Q: A tryptophan on one strand stands out at this site on an S1 motif domain-containing protein from Lentzea. What does a minibinder need there and nearby? These are the sequences.

Target: MPVWFRRQPRYGPGVDEDQQRWERFSAHLELGQRFTGTVVLVPRPGAIGVFVDLGLPFGGFVDVLRLPREVERWPQVGTVTTFEVVWFDDRQQIRLKPLDPAYCA

Starting binder: MEERFEELMEEALKILETPEEKYIFKDIVETRMEMIKYSLKKRGIPVSKSDQDEIKMLEKMLERLERLN

Modelled complex:
């Protein structure tokens, strides 16, 4: 699993440089923003979702609720396609949905 | 078709095996709840029965996940 994929809550003050980098980066993110990305990990087909490399300092994640029920329709590792930002918060992860109808819920 | 959401969540819970998978799934459920709450605030209208039912189901899922450790 990529390191950026495994996020833990950080409640410590003052020296969380990763959180400060995320806050500066995410200040420029918008809901609905579009990216081309590569699926890099599918940890449990049918249950969790797919992790996406966007070529950015922070990774993307498409959860199972945004993917087809038919697991054979899920994008495989290595698939390059377009995504839309649907959410982001202090978890240092960009939540995405696929735009190509082949991979939509 | 919203009933597919509940069915999907129940099937996913059956196949989760590792603590990491369960943690990720809990994160998915929590994020969905936050998105619903944000959308409801933005609209500024009363919570519908459908929205209430979805939040209640997500809360039950979180309870089950907490018990699985």
């Amino acid at each position: 699993m990529p390191v950026w994929f495994r996020r833990q809550p950080r409640y410590g003050p003052g020296v969380d440089e990763d959180q400060q980098r995320w806050e500066r980066f995410s200040a420029h993110l918008e809901l609905g923003q579009r990216f081309t990305g590569t699926v890099v990990l599918v940890p449990r087909p049918g249950a969790i979702g797919v992790f996406v490399d966007l070529g950015l300092p922070f990774g993307g994640f498409v959860d199972v609720l945004r993917l087809p029920r038919e697991v054979e329709r899920w994008p495989q590792v290595g698939t390059v396609t377009t995504f839309e930002v649907v959410w982001f918060d202090d978890r240092q992860q960009i939540r995405l949905k696929p735009l190509d109808p082949a991979y939509c819920a | 078709m919203e009933e597919r959401f509940e069915e999907l969540m129940e099937e996913a819970l059956k196949i989760l095996e590792t603590p990491e998978e369960k943690y990720i799934f809990k994160d998915i459920v929590e994020t969905r709840m936050e998105m619903i709450k944000y959308s409801l605030k933005k609209r500024g209208i009363p919570v519908s029965k459908s929205d209430q039912d979805e939040i209640k189901m997500l809360e039950k899922m979180l309870e089950r996940l907490e018990r699985l450790n």

A: Each trial changes the binder and is compared with the working design, the best so far. All structures and binding changes here are computed predictions, not observations.

Q: Trial one is methionine 35 to tryptophan, in the second helix. The starting binder has no reliable placement, so the old contacts are unknown. How does the variant compare?

A: Its predicted affinity closely matches that of the start. It has no dependable placement either, and the change is dropped.

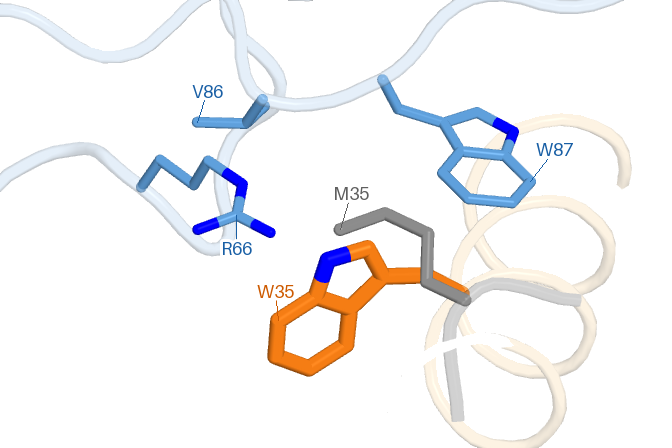
Methionine 35 to tryptophan near Arg66 and Trp87, with the old side chain gray, the new one orange and target residues blue. Dashes in these pictures mark polar contacts in a single prediction; the text goes by what most predictions agree on, which may be fewer bonds.

Q: Is binding gained or reduced with tyrosine 38 to phenylalanine, on the same helix, whose contacts are also unknown?

A: Neither; predicted binding is about the same. Removing the hydroxyl leaves the placement unresolved, and Tyr38 stays.

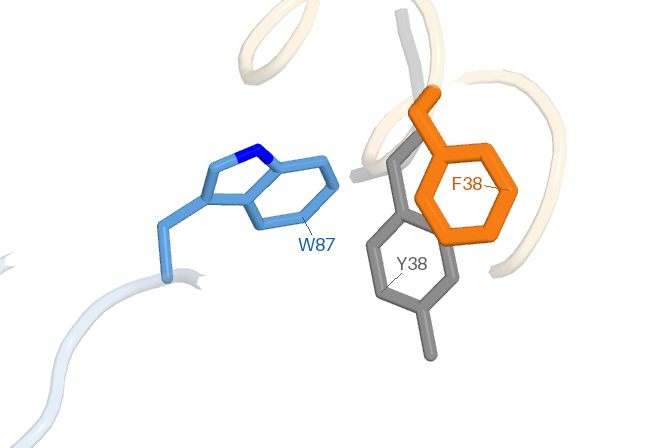
Tyrosine 38 to phenylalanine near the target's Trp87.

Q: Suppose someone swaps phenylalanine 5 to asparagine, in the first helix, again with no known contacts. Is that an upgrade?

A: Yes, a predicted upgrade, and this becomes the working design. The binder now settles into a definite position, with Asn5 against the target's Leu65. Perhaps the bulky ring obstructed that arrangement, though the contacts cannot show this.

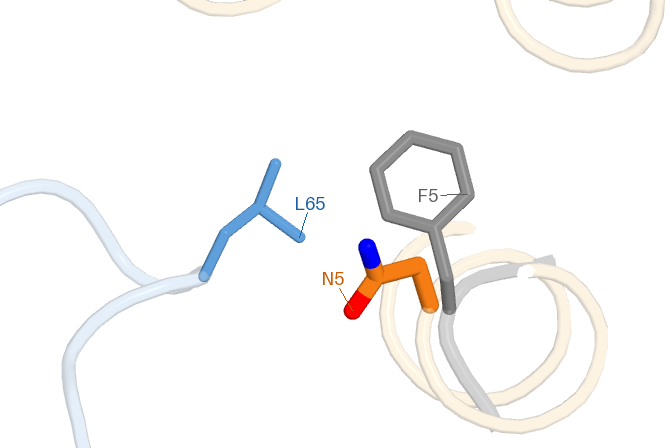
Phenylalanine 5 to asparagine beside the target's Leu65.

Q: The binder's Met9, one turn along, also rests on the target's Leu65. Does methionine 9 to phenylalanine weaken or strengthen binding?

A: It strengthens predicted binding and is carried forward. Phe9 keeps the same partner, so the gain may come from a rigid ring covering the leucine better than a flexible chain does.

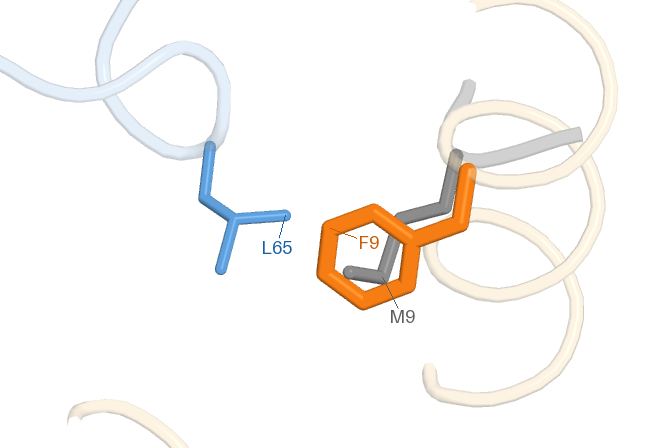
Methionine 9 to phenylalanine beside the target's Leu65.

Q: In the first helix, Ala12 lies against the target's Ala47. True or false: alanine 12 to tyrosine makes a weaker binder.

A: True, far weaker in the prediction. Tyr12 meets the target's Val64 and Leu65 instead, and the binder's Leu8 and Phe9 lose their hold on them. The binder's Phe25 and Ile28 move onto that patch, suggesting that the ring is too large and displaces the helices.

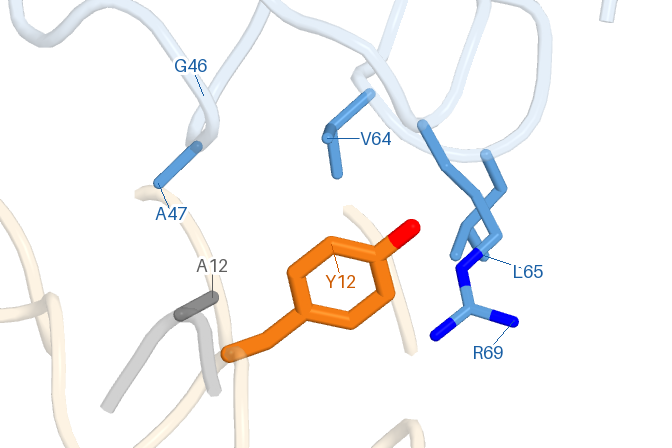
Alanine 12 to tyrosine among the target's Ala47, Val64 and Leu65.

Q: Now take threonine 31 to serine, methionine 35 to glutamate and aspartate 53 to glutamate. Thr31 and Met35 both touch the target's Trp87, and Thr31 also leans on and hydrogen-bonds to its Arg95. Asp53, in the third helix, has no lasting contact. How does this variant compare?

A: It falls short of the working design in predicted affinity. Glu35 stays on Trp87 and adds a salt bridge to the target's Arg66, while Glu53 remains uninvolved. Ser31 keeps the hydrogen bond but loses the packing. The missing methyl group is a plausible cause, though no change is isolated.

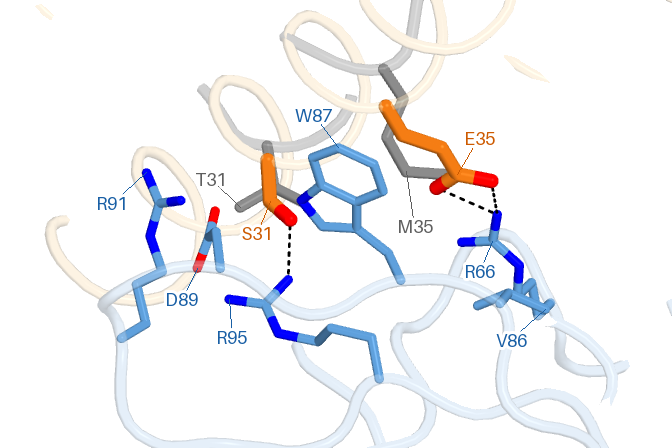
Threonine 31 to serine and methionine 35 to glutamate near the target's Arg66, Trp87 and Arg95.

Q: In the first helix, Arg4 grazes the target's Arg69 and Glu7 forms a salt bridge with it. In the second, Asp27 pairs with the target's Arg91 and Arg95. Is binding gained or reduced with arginine 4 to leucine, glutamate 7 to arginine and aspartate 27 to serine?

A: Greatly reduced, by prediction, and the binder no longer docks reliably. Removing acids that face arginines, and making one of them positive, probably spoils the charge match. The individual effects cannot be separated.

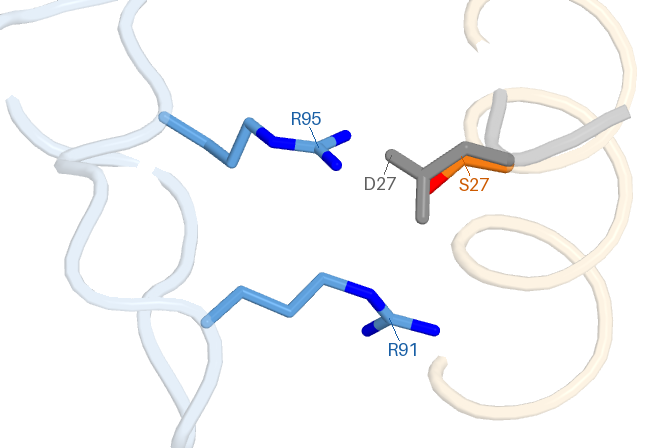
Aspartate 27 to serine near the target's Arg91 and Arg95, with the variant overlaid on the earlier design's position.

Q: Suppose someone makes methionine 35 to alanine alone, where methionine lies on the target's Trp87. Is that an upgrade?

A: No, a large predicted downgrade, with no clear placement. Alanine is probably too short to cover the tryptophan ring.

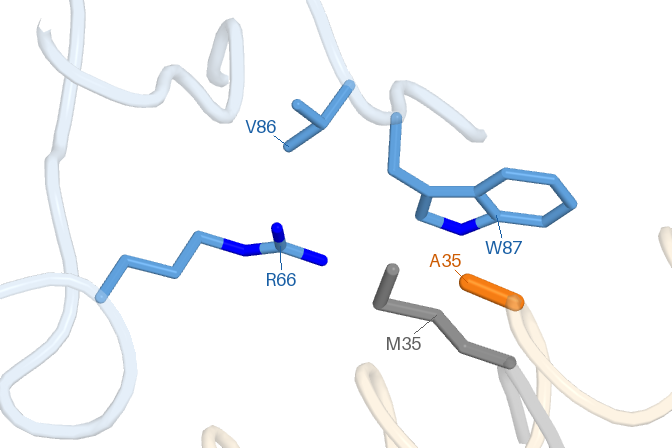
Methionine 35 to alanine near the target's Arg66 and Trp87.

Q: Ile28, in the second helix, nestles against the target's Ile48, Phe61 and Asp63. Does isoleucine 28 to valine weaken or strengthen binding?

A: It weakens predicted binding. Val28 still reaches Phe61 and Asp63 but not Ile48, so one carbon fewer seems to leave a gap in the hydrophobic packing.

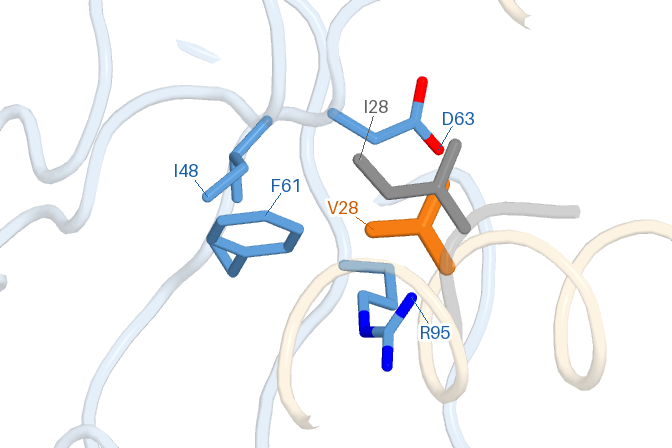
Isoleucine 28 to valine among the target's Ile48, Phe61 and Asp63.

Q: Glu30, on that helix, has a salt bridge to the target's Arg91. True or false: glutamate 30 to proline makes a weaker binder.

A: True, the predicted loss is large and the placement becomes uncertain. Proline removes the charge and lacks the backbone hydrogen a helix needs, so it may distort this whole binding face.

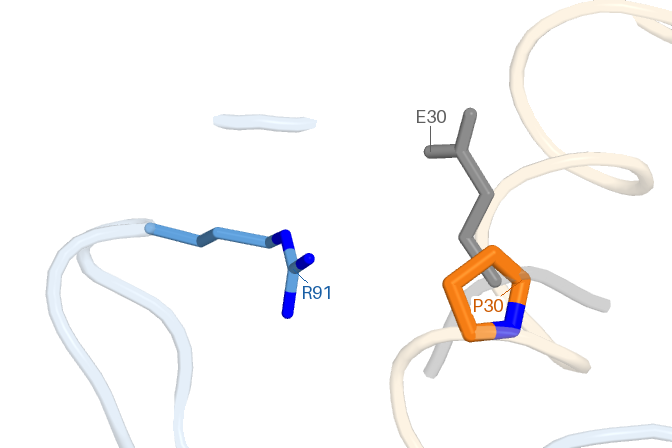
Glutamate 30 to proline near the target's Arg91.

Q: Leu8, in the first helix, sits against the target's Val64. How does leucine 8 to tyrosine compare with the working design?

A: It falls far short in predicted affinity and finds no settled position. A long, rigid ring with a polar tip probably cannot fit where leucine does.

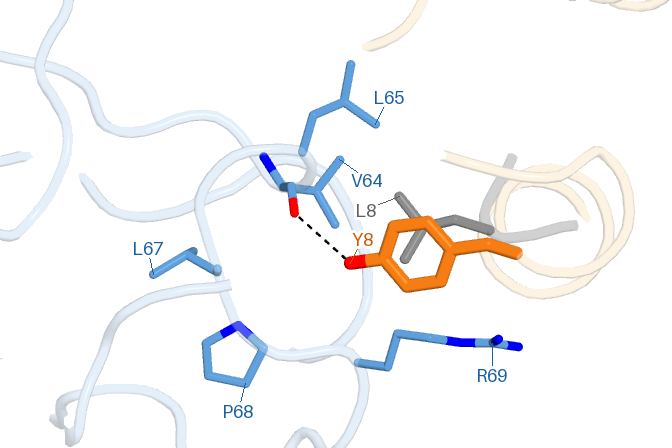
Leucine 8 to tyrosine near the target's Val64, Leu65 and Arg69.

Q: Is binding gained or reduced with arginine 4 to serine, threonine 31 to valine and glutamate 34 to leucine? Arg4 brushes the target's Arg69, and Thr31 holds its Trp87 and Arg95. Glu34 pairs with the target's Arg91 but lies near its like-charged Asp89.

A: Sharply reduced in the prediction, with no dependable docking. Valine cannot make threonine's hydrogen bond, and leucine cannot make a salt bridge. Either loss could matter, and the serine may contribute too.

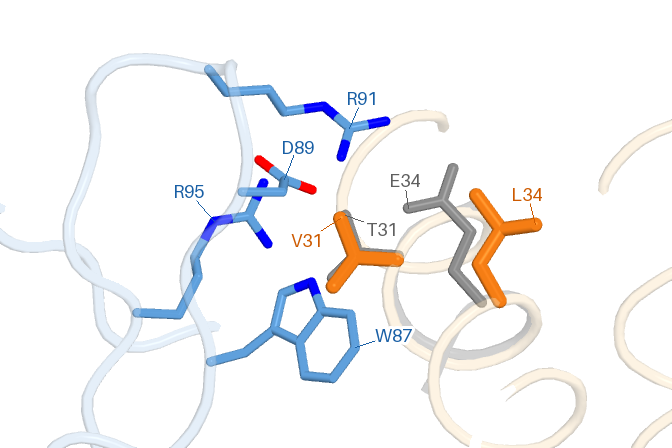
Threonine 31 to valine and glutamate 34 to leucine near the target's Trp87, Arg91 and Arg95, overlaid on the earlier design's position.

Q: Glu17, in the loop after the first helix, lies along the target's Arg44 and forms a salt bridge with it. Suppose someone tries glutamate 17 to tyrosine. Is that an upgrade?

A: No, a predicted downgrade. Tyr17 only skims Arg44. Aromatic rings can stack on arginine, but this one apparently cannot replace the charge pair.

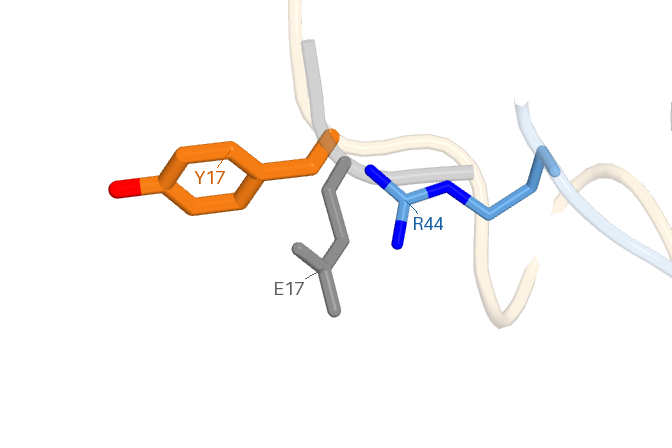
Glutamate 17 to tyrosine beside the target's Arg44.

Q: Do leucine 8 to tyrosine, glutamate 17 to aspartate and glutamate 21 to leucine together weaken or strengthen binding? Leu8 touches the target's Val64, both glutamates pair with its Arg44, and Glu21, in the second helix, also meets its Ile48.

A: They greatly weaken predicted binding, and the placement is lost. Tyr8 does that alone, so this says little about the other changes.

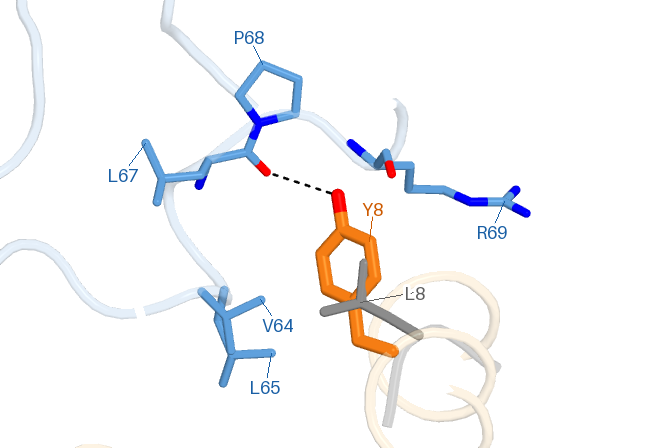
Leucine 8 to tyrosine near the target's Val64, Leu65 and Arg69.

Q: Ile15, late in the first helix, contacts the target's Arg44 and Ala47. True or false: isoleucine 15 to leucine makes a weaker binder.

A: False, it is predicted to bind more strongly and becomes the working design. Leu15 keeps those contacts and adds the target's Gly46. Leucine branches farther from the backbone, which may suit both this target loop and the binder's helix.

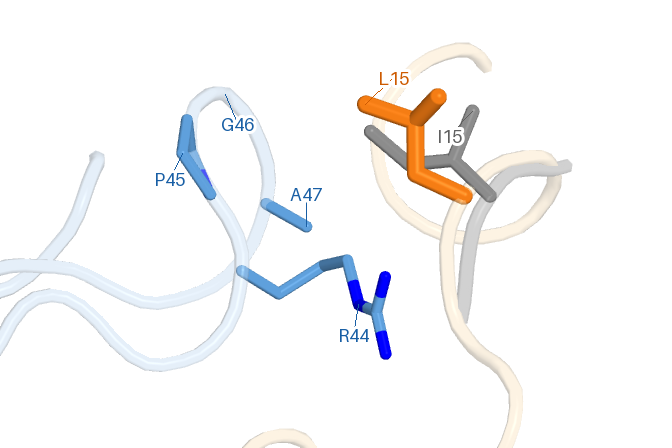
Isoleucine 15 to leucine against the target's Arg44, Gly46 and Ala47.

Q: Arg4 now presses on the target's like-charged Arg69, while Thr31 and Met35 keep their contacts around its Trp87. How do arginine 4 to glutamate, threonine 31 to serine and methionine 35 to glutamate compare?

A: The variant falls short in predicted affinity. Glu4 hardly reaches Arg69, Glu35 again pairs with the target's Arg66, and the binder's Arg32 leaves the target's Leu65. Ser31 again keeps only its hydrogen bond, so it remains a suspect.

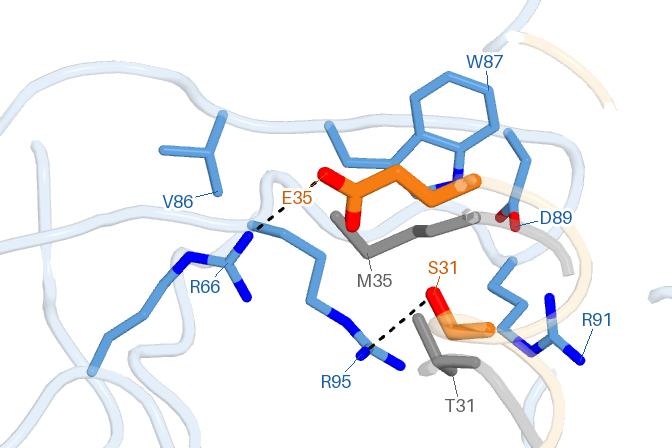
Threonine 31 to serine and methionine 35 to glutamate near the target's Arg66, Trp87 and Arg95.

Q: Is binding gained or reduced with leucine 8 to isoleucine, isoleucine 24 to leucine and methionine 35 to glutamate? The old residues touch the target's Val64, Ile48 and Trp87, respectively.

A: Gained, by prediction, and all three are carried forward. On the target, Ile8 now reaches Leu65 and Arg69 as well as Val64. Leu24, in the second helix, spreads across the target's Phe5, Pro43, Ile48 and Phe51. Glu35 keeps Trp87 and pairs with Arg66. Fuller packing and the salt bridge could both help, so none earns sole credit. Still, Glu35 appearing here strengthens the earlier suspicion of Ser31.

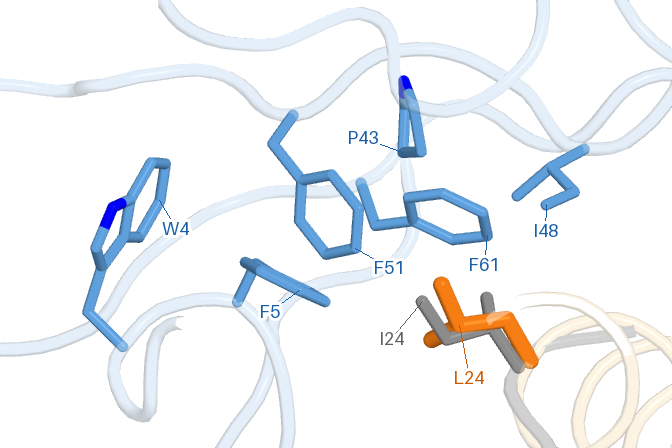
Isoleucine 24 to leucine among the target's Phe5, Pro43, Ile48 and Phe51.

Q: Asp27 forms salt bridges with the target's Arg91 and Arg95. Suppose someone swaps aspartate 27 to phenylalanine. Is that an upgrade?

A: No, a predicted downgrade. Phe27 lies against Arg91, and the binder's Phe9 picks up the target's Val64, but that packing apparently does not repay the lost salt bridges.

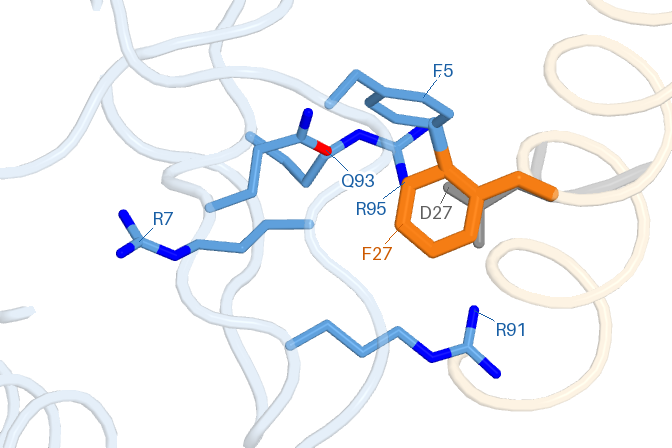
Aspartate 27 to phenylalanine near the target's Arg91 and Arg95.

Q: Ala12 still rests on the target's Ala47. Does alanine 12 to asparagine weaken or strengthen binding?

A: Neither; predicted binding holds about steady, so Ala12 stays. Asn12 keeps Ala47, adds the target's Val64 and hydrogen-bonds to the backbone of its Ile48. The binder's Glu11 also pairs with the target's Arg69. The contacts do not explain the lack of gain, though burying a polar amide has a cost.

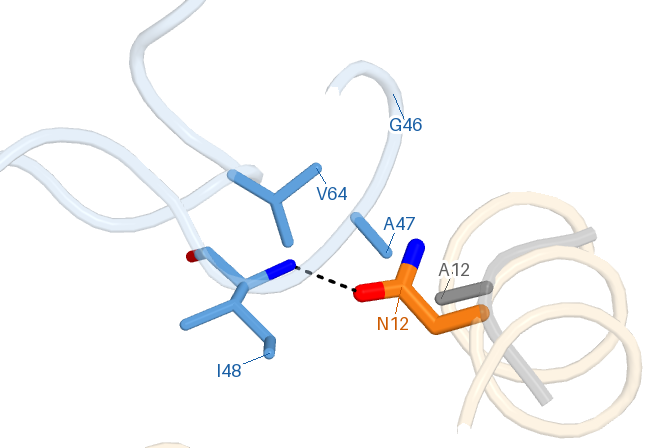
Alanine 12 to asparagine among the target's Ala47, Ile48 and Val64.

Q: Which design is best overall?

A: The one carrying Asn5, Ile8, Phe9, Leu15, Leu24 and Glu35. It is predicted to bind far better than the start, with a well-defined interface.

Final binder: MEERNEEIFEEALKLLETPEEKYLFKDIVETRMEEIKYSLKKRGIPVSKSDQDEIKMLEKMLERLERLN

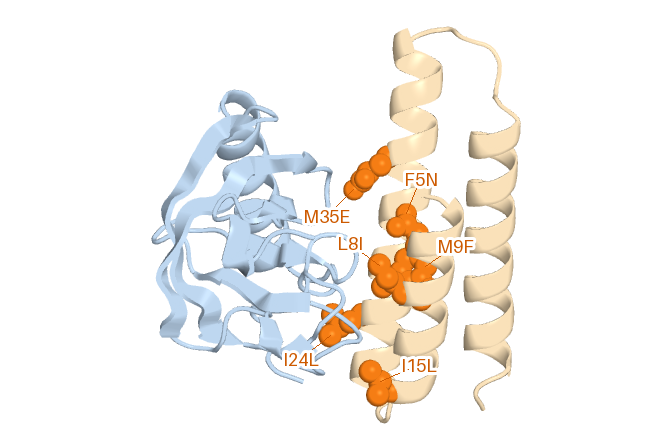
The final complex, with the target pale blue, the binder pale orange and side chains that differ from the start as orange spheres.

Q: What does this target want from a binder?

A: The predictions favor closely fitted hydrophobic side chains bordered by acids. On the first helix, Asn5, Ile8 and Phe9 cover the target's patch at Val64 and Leu65, while a modest side chain at 12 and leucine at 15 fit its loop around Ala47. On the second, Leu24 and Ile28 pack around the target's Ile48. Threonine at 31 offers packing on the target's Trp87 and a hydrogen bond to its Arg95, and position 35 needs enough length to lie on that tryptophan.

The favored acids face the target's arginines: Glu7 at Arg69, Glu17 and Glu21 at Arg44, Asp27 at Arg91 and Arg95, and Glu35 at Arg66. Of these, only 17 and 27 have support from single changes.

The predictions argue against tyrosine at 8 or 12, shortening 28 or 35, proline at 30, and aromatic rings in place of the acids at 17 or 27. Replacing Thr31 also looks unfavorable, though that evidence comes only from combined changes.